The target is the lysozyme inhibitor LprI-like N-terminal domain-containing protein from Thiotrichaceae.

Target sequence: MKKLFLASVLLAFSGVATAGTGLNCTDEDVLSDPNNLDICEAQVNSGLNGAYKQLQDLHKDDKAKIAALKKMQLGWIQMRDAQCDFESRNSAGGGGVAQTAMRCIIRMTMQRDEELQNL

Starting minibinder: SNGSYRFLTEEEIKLGTKFLISPGDNPGKPQTEAEVEEAKKELESMSKSQLRAVIALARTEEANQ

Co-folded model of the target and the binder:
Amino acid sequence: MKKLFLASVLLAFSGVATAGTGLNCTDEDVLSDPNNLDICEAQVNSGLNGAYKQLQDLHKDDKAKIAALKKMQLGWIQMRDAQCDFESRNSAGGGGVAQTAMRCIIRMTMQRDEELQNL
Amino acid sequence: SNGSYRFLTEEEIKLGTKFLISPGDNPGKPQTEAEVEEAKKELESMSKSQLRAVIALARTEEANQ
């Protein structure tokens, strides 16, 4: 019983000490390091999610706009994945295809975050 | 098709399925078995990056309700 509580507390403290939250995911040197790509994906998804939440809050009394927002973002997720797949296929057929696709995902997600903030 | 889907918990699959069925303008409409099955197939077809994005949206919607 006490061992389970101690483990839970340690996990919570580990979550607070996120070393990757400060990355500049617009920086080409940051993105050139494969170890940073997962961190940047999580960081930019969190930013986009925040912009989505702000639009939900702003329009919460307009059910038609809330439905449109949801459809808009679901369609955008599909388009992003397809575009990044397309772009990654121009790599020299090497081990960089997955990393090229991930950099595209990070880039497009930051762009979408900015777009949603201006709606 | 099982690789990307398998990293989600059962709770996340249920949440994503509900999110994909519920367009927001009909929140009280009962979900049909056909709609649930179609939404699960859609989740199963998604990449890991798509699933992360969809689940994040679904959690945001749930928190605002």

Nothing here rests on measurement: every structure and every effect on binding is a computed prediction.

## G24Y/D25E/Q50S

If G24Y/D25E/Q50S is all that differs from the starting binder, our baseline, does binding stay the same? Yes, it is predicted to stay about level. In binder helix 2, Tyr24 adds packing against the target's Ala67 and Lys71 and a hydrogen bond to the Ala67 backbone, while Glu25, in the adjoining loop, finds no lasting partner. In helix 4, Ser50 gives up Gln50's hydrogen bond to target Gln78 and most of its packing against Ile77 and Asp81. Gain and loss may cancel, and the baseline stays.

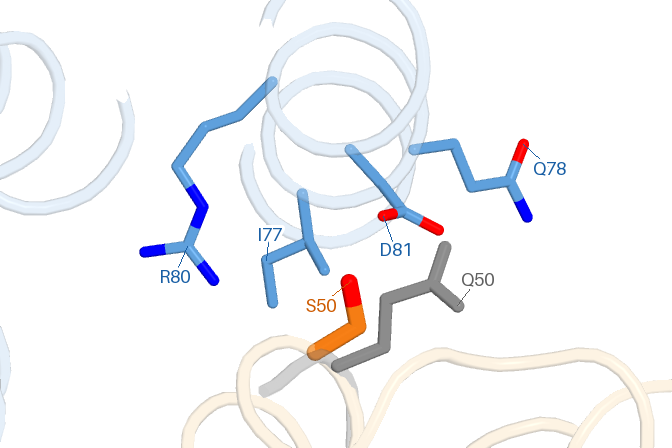
Q50S near Ile77, Gln78 and Asp81, with the old side chain gray, the new one orange and the target's residues blue. Dashes in these pictures mark polar contacts in a single prediction; the discussion ignores those that don't recur across predictions.

## N64S

How does N64S compare with the baseline? It probably matches it in predicted binding, and is not kept. Asn64, near the end of binder helix 4, hydrogen-bonds to target Lys53 and Gln56. The shorter serine reaches only Gln56, which suggests the Lys53 bond is dispensable.

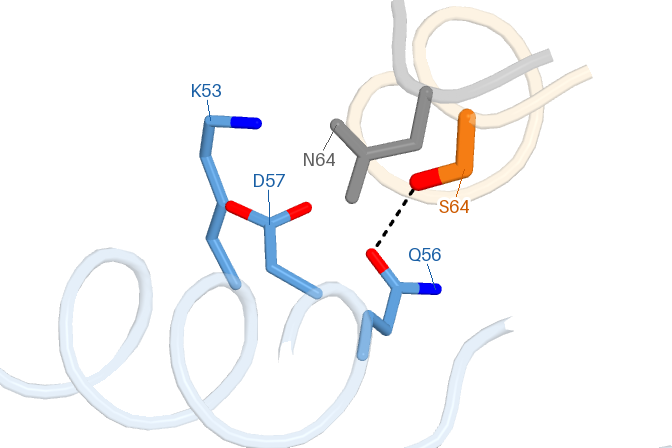
N64S beside target Lys53, Gln56 and Asp57.

## L20K/E61L

Does binding get worse or better with L20K/E61L? Worse, the prediction says. In the baseline, Leu20 of helix 2 rests against target Leu74, and Glu61 of helix 4 forms a salt bridge with target Lys70. The candidate cannot be placed reliably on the target, perhaps because it puts a charge in a greasy contact, removes a charge pair, or both.

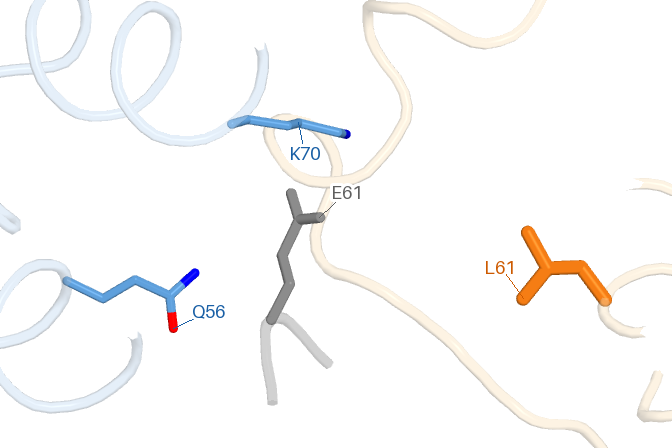
E61L laid onto the earlier pose, near target Gln56 and Lys70.

## F19E

Would F19E be a gain or a loss? A predicted loss. Phe19, in binder helix 2, lies against target Lys70 and Leu74 and has a backbone hydrogen bond with Lys70. No trustworthy bound structure emerges with glutamate. An acid might seem suited to a nearby lysine, but it likely cannot replace the ring's nonpolar surface.

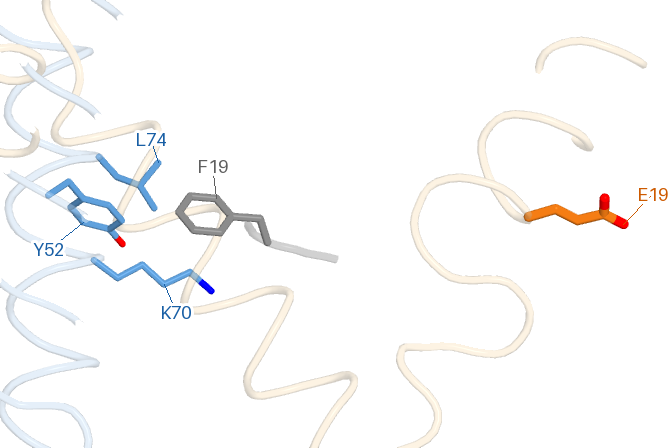
F19E overlaid on the earlier pose, with target Tyr52, Lys70 and Leu74.

## P23K/N64S

With only P23K/N64S changed, does binding remain the same? Yes, roughly, as computed, so the baseline stands. Pro23 in binder helix 2 grazes target Ala67, Lys70 and Lys71, and Lys23 makes no steady contact. Binder Ser64 now merely brushes target Gln56. The contacts given up appear to matter little.

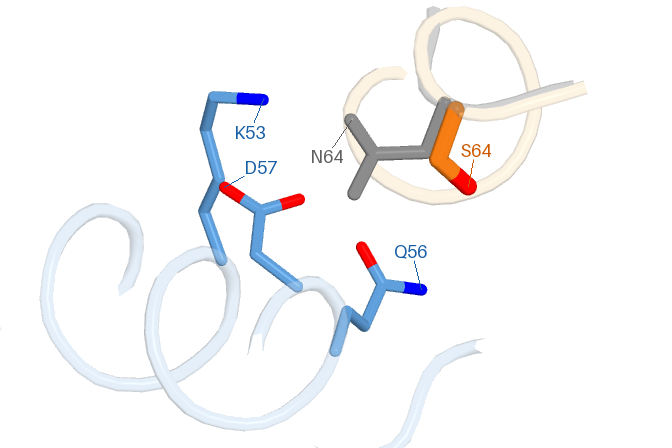
N64S with target Lys53, Gln56 and Asp57.

## E61D

How should we rate E61D against the baseline? It is predicted to outperform it, and becomes the new baseline. Binder Asp61 keeps the salt bridge to target Lys70 and adds hydrogen bonds to Tyr52 and Gln56, while binder Leu57 gains contact with target Gln73. Aspartate carries the same charge on a side chain one carbon shorter, which seems to seat the carboxylate better among these donors.

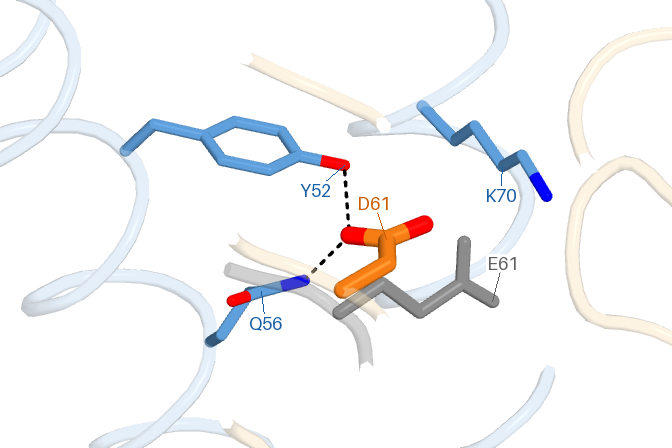
E61D among target Tyr52, Gln56 and Lys70.

## A56T/D61M

Can you tell whether A56T/D61M binds worse or better? Far worse, by prediction, with no dependable binding position. Methionine cannot reproduce binder Asp61's salt bridge and hydrogen bonds. Also in helix 4, threonine adds a branch where Ala56 just skims target Asn49. The lost acid is a plausible cause, though the replacements are not tested separately.

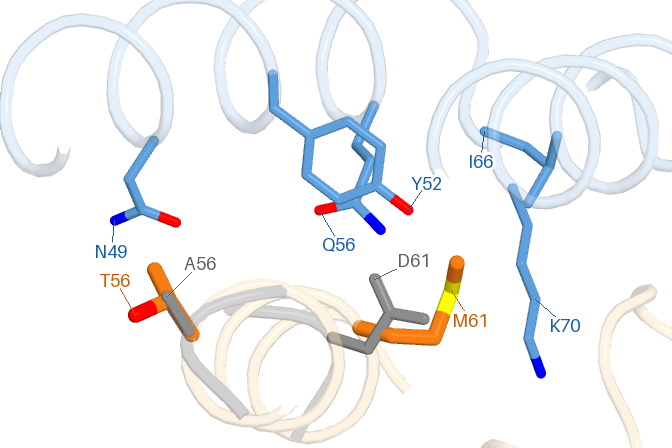
D61M and A56T near target Asn49, Tyr52, Gln56 and Lys70.

## F19K/P23K/D61M

Is F19K/P23K/D61M a gain or a loss? A large computed loss. The baseline's Phe19, Pro23 and Asp61 all touch target Lys70. The candidate brings positive charges toward that lysine and removes its acidic partner, so repulsion is a reasonable guess, but its structure is too uncertain to confirm this.

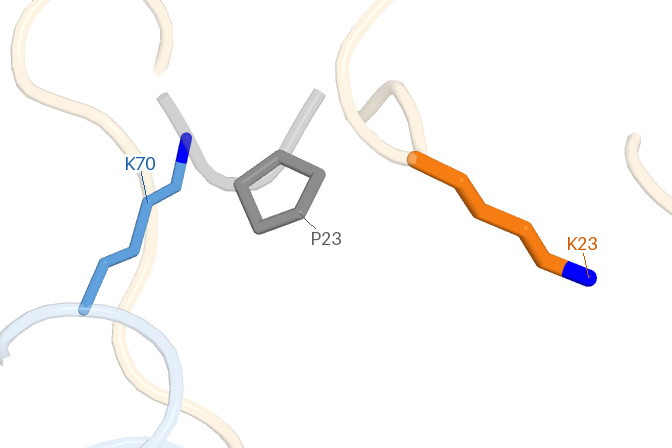
P23K superimposed on the earlier pose, beside target Lys70.

## L57F

If L57F is the sole difference, does binding hold steady? No, it is expected to decrease. In binder helix 4, Phe57 keeps leucine's contacts with target Tyr52, Gln73 and Ile77 and adds Leu48, while binder Thr60 gains a hydrogen bond to target Asn49. Yet binder Leu20 loses target Leu74, and binder Asn64 loses its bond to target Lys53. The bulkier ring may shift the binder, buying local contact at a cost elsewhere.

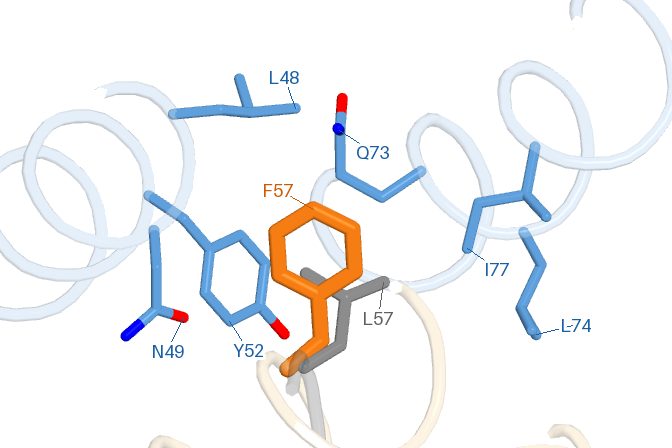
L57F amid target Leu48, Tyr52, Gln73 and Ile77.

## L20E/V54A/D61P

How does L20E/V54A/D61P fare against the baseline? It is predicted to underperform by a wide margin, and its placement is unresolved. Binder Glu20 puts a charge where leucine meets target Leu74, and Ala54 trims a helix 4 valine lying lightly against target Leu74 and Ile77. Pro61 removes the binder's acid and, lacking a backbone NH, may distort the helix. Any of these could contribute.

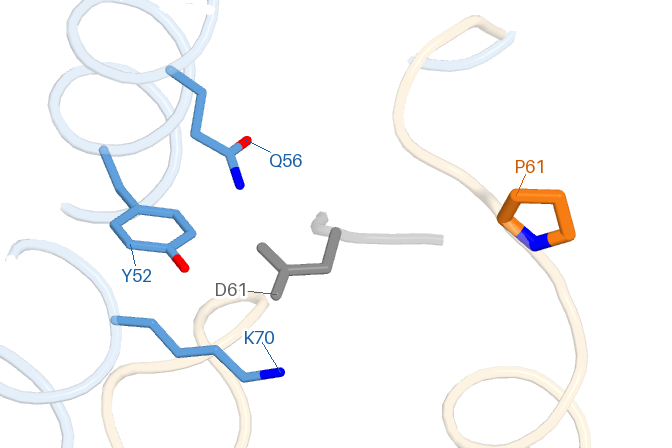
D61P laid onto the earlier pose, with target Tyr52, Gln56 and Lys70.

## T60V/D61E

Worse or better with T60V/D61E? Most likely worse, going by the prediction. In binder helix 4, Val60 retains threonine's packing against target Tyr52 and Lys53 and also touches Asn49. Binder Glu61 keeps the salt bridge to target Lys70 but loses the bonds to Tyr52 and Gln56. Undoing the earlier gain could explain the result, so valine's own effect remains unclear.

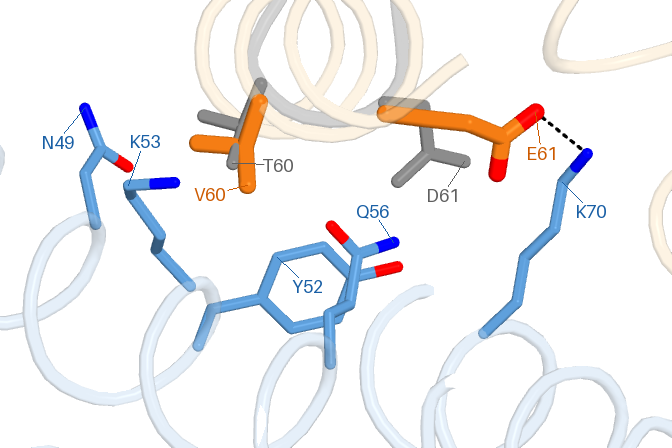
T60V and D61E beside target Asn49, Tyr52, Lys53, Gln56 and Lys70.

## L20E/R52E

Would you call L20E/R52E a gain or a loss? A heavy loss, as modelled, with no convincing complex. Arg52, in binder helix 4, forms a salt bridge with target Glu41, so glutamate would set acid against acid. Binder Leu20's nonpolar contact with target Leu74 is presumably spoiled too, and the effects cannot be separated.

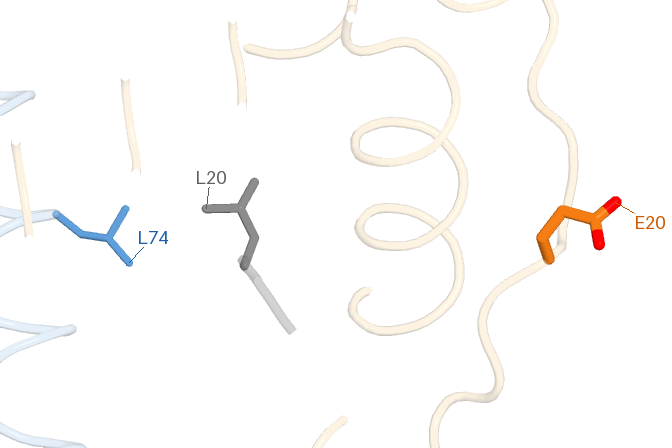
L20E overlaid on the earlier pose, next to target Leu74.

## F19P

Does F19P alone leave binding unchanged? No, predicted binding falls sharply, and the binder finds no clear position. Proline removes the ring that covers target Lys70 and Leu74. It may also disrupt binder helix 2, which would explain why it fares worse than glutamate here.

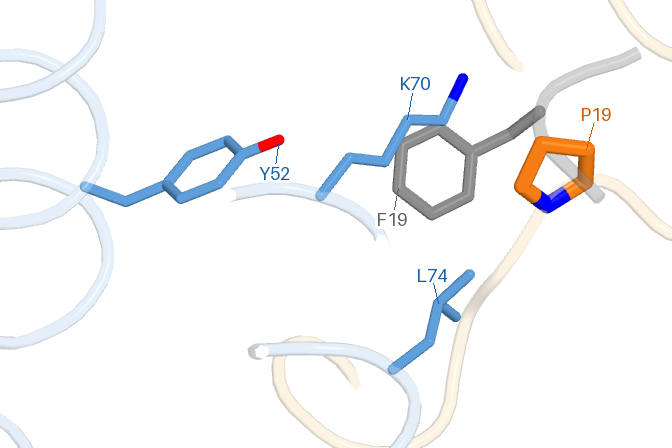
F19P placed on the earlier pose, near target Tyr52, Lys70 and Leu74.

## S47R/R52H/A56N

Where does S47R/R52H/A56N stand relative to the baseline? Far below it, by computation. Ser47, in the binder loop before helix 4, hydrogen-bonds to target Asp81, and arginine may be too long there despite its suitable charge. Binder His52, mostly neutral, is unlikely to preserve the salt bridge to target Glu41, and binder Asn56 adds bulk near target Asn49. Without a reliable structure, these remain possibilities.

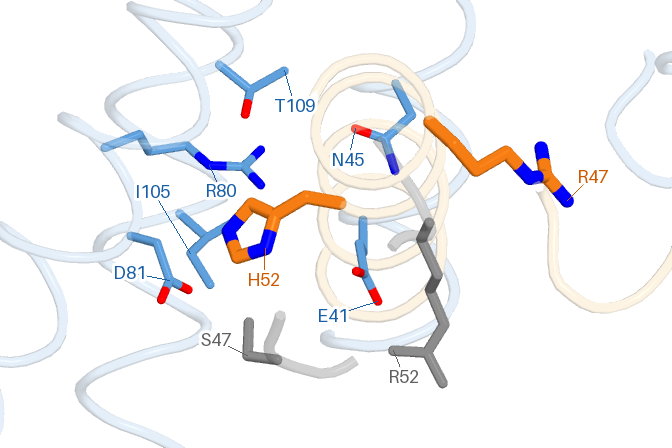
S47R and R52H laid onto the earlier pose, near target Glu41, Asn45, Arg80 and Asp81.

## P23V/S49H

Does P23V/S49H make binding worse or better? Better, the prediction says, and this candidate becomes the baseline. Binder Val23 extends proline's contact with target Lys70 to Lys71 and Leu74. In binder helix 4, His49 keeps the backbone hydrogen bond with target Arg80 and trades serine's additional Arg80 bond for one to Glu41, while nestling against Glu41, Met102 and Ile105.

Binder Phe19 and Ser22 lose their backbone bonds with target Lys70, and binder Asn64 its bond to target Lys53. Broader packing seems to outweigh these losses, though neither replacement can claim the credit alone.

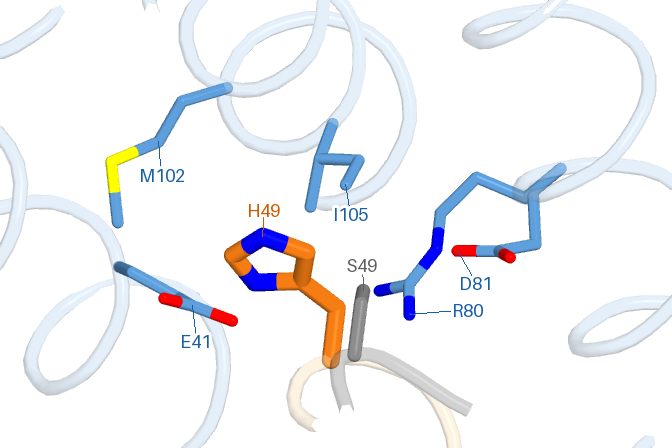
S49H among target Glu41, Arg80, Met102 and Ile105.

## H49E/L57K

Gain or loss for H49E/L57K? A large predicted loss, with no settled bound arrangement. Binder Glu49 would face the like charge of target Glu41 and the nonpolar Met102 and Ile105. Binder Lys57 would bury a charge where leucine fits against target Tyr52, Gln73 and Ile77. Either mismatch could be costly.

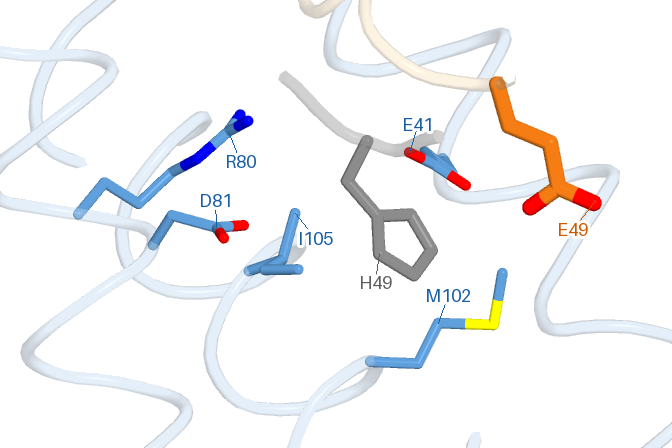
H49E superimposed on the earlier pose, with target Glu41, Arg80, Met102 and Ile105.

## F19W/S22Y/D61K

If only F19W/S22Y/D61K differs, is binding the same? No, it is expected to drop steeply. Binder Lys61 reverses the charge paired with target Lys70, while Trp19 and Tyr22 enlarge helix 2 beside that same lysine, which Ser22 only grazes. Repulsion and crowding are both plausible, but the candidate's contacts cannot be established.

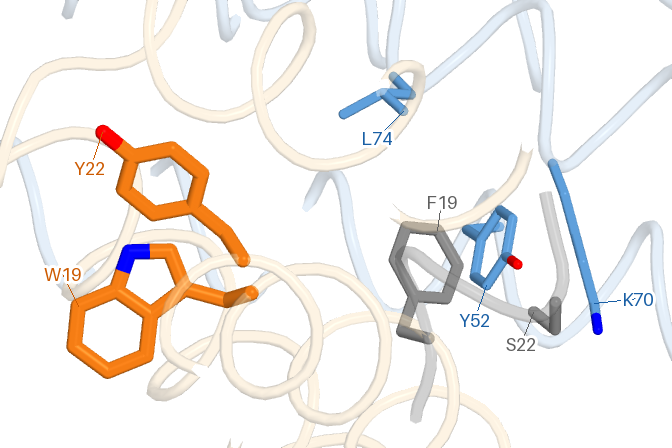
F19W and S22Y overlaid on the earlier pose, near target Tyr52, Lys70 and Leu74.

## T17V/Q50E/A53N

How does T17V/Q50E/A53N compare with the baseline? It is predicted to outperform it, and is carried forward. In binder helix 4, Asn53 keeps alanine's contact with target Ile77 and adds hydrogen bonds to Asn45 and Arg80. Binder Glu50 still lies against target Ile77 and Asp81, now with like charges close together, and Val17 in helix 2, like threonine, has no lasting target contact. Binder His49 loses its packing against target Glu41 and its backbone bond with Arg80. The asparagine's new bonds may explain the gain, but no candidate isolates them.

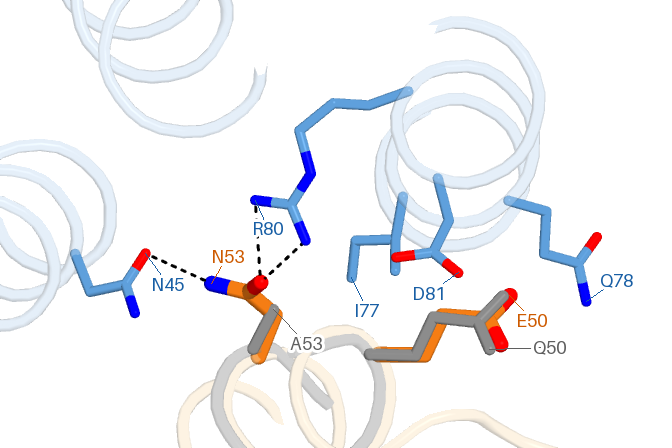
Q50E and A53N beside target Asn45, Ile77, Arg80 and Asp81.

## What the target asks of a binder

The best design carries T17V/P23V/S49H/Q50E/A53N/E61D. It is predicted to bind far better than the start, with a confidently modelled interface.

Final sequence: SNGSYRFLTEEEIKLGVKFLISVGDNPGKPQTEAEVEEAKKELESMSKHELRNVIALARTDEANQ

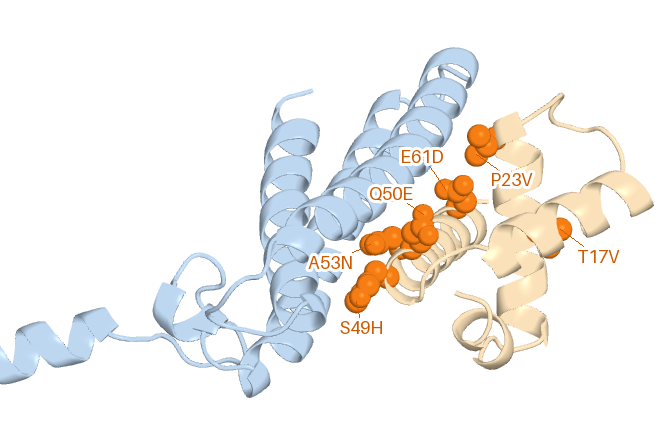
The whole final complex, with the target pale blue, the binder pale orange and the side chains that differ from the start as orange spheres.

The predictions favor a binder whose helix 4 carries most of the interface. The clearest preference is for a short acid, Asp61, meeting target Tyr52, Gln56 and Lys70. Against target Tyr52, Gln73 and Ile77, they favor the moderately sized, nonpolar Leu57 over phenylalanine. With support only from combined replacements, they also favor binder Arg52 opposite target Glu41, binder His49 beside target Glu41, Met102 and Ile105, and binder Asn53 bonding to target Asn45 and Arg80.

On binder helix 2, they favor a nonpolar patch of Phe19, Leu20 and Val23 over target Lys70, Lys71 and Leu74. Binder position 64 is more forgiving and accepts serine. They disfavor candidates that put charges at binder positions 19, 20 or 57, introduce proline at 19 or 61, set acids opposite target Glu41, or deprive target Lys70 of its acidic partner.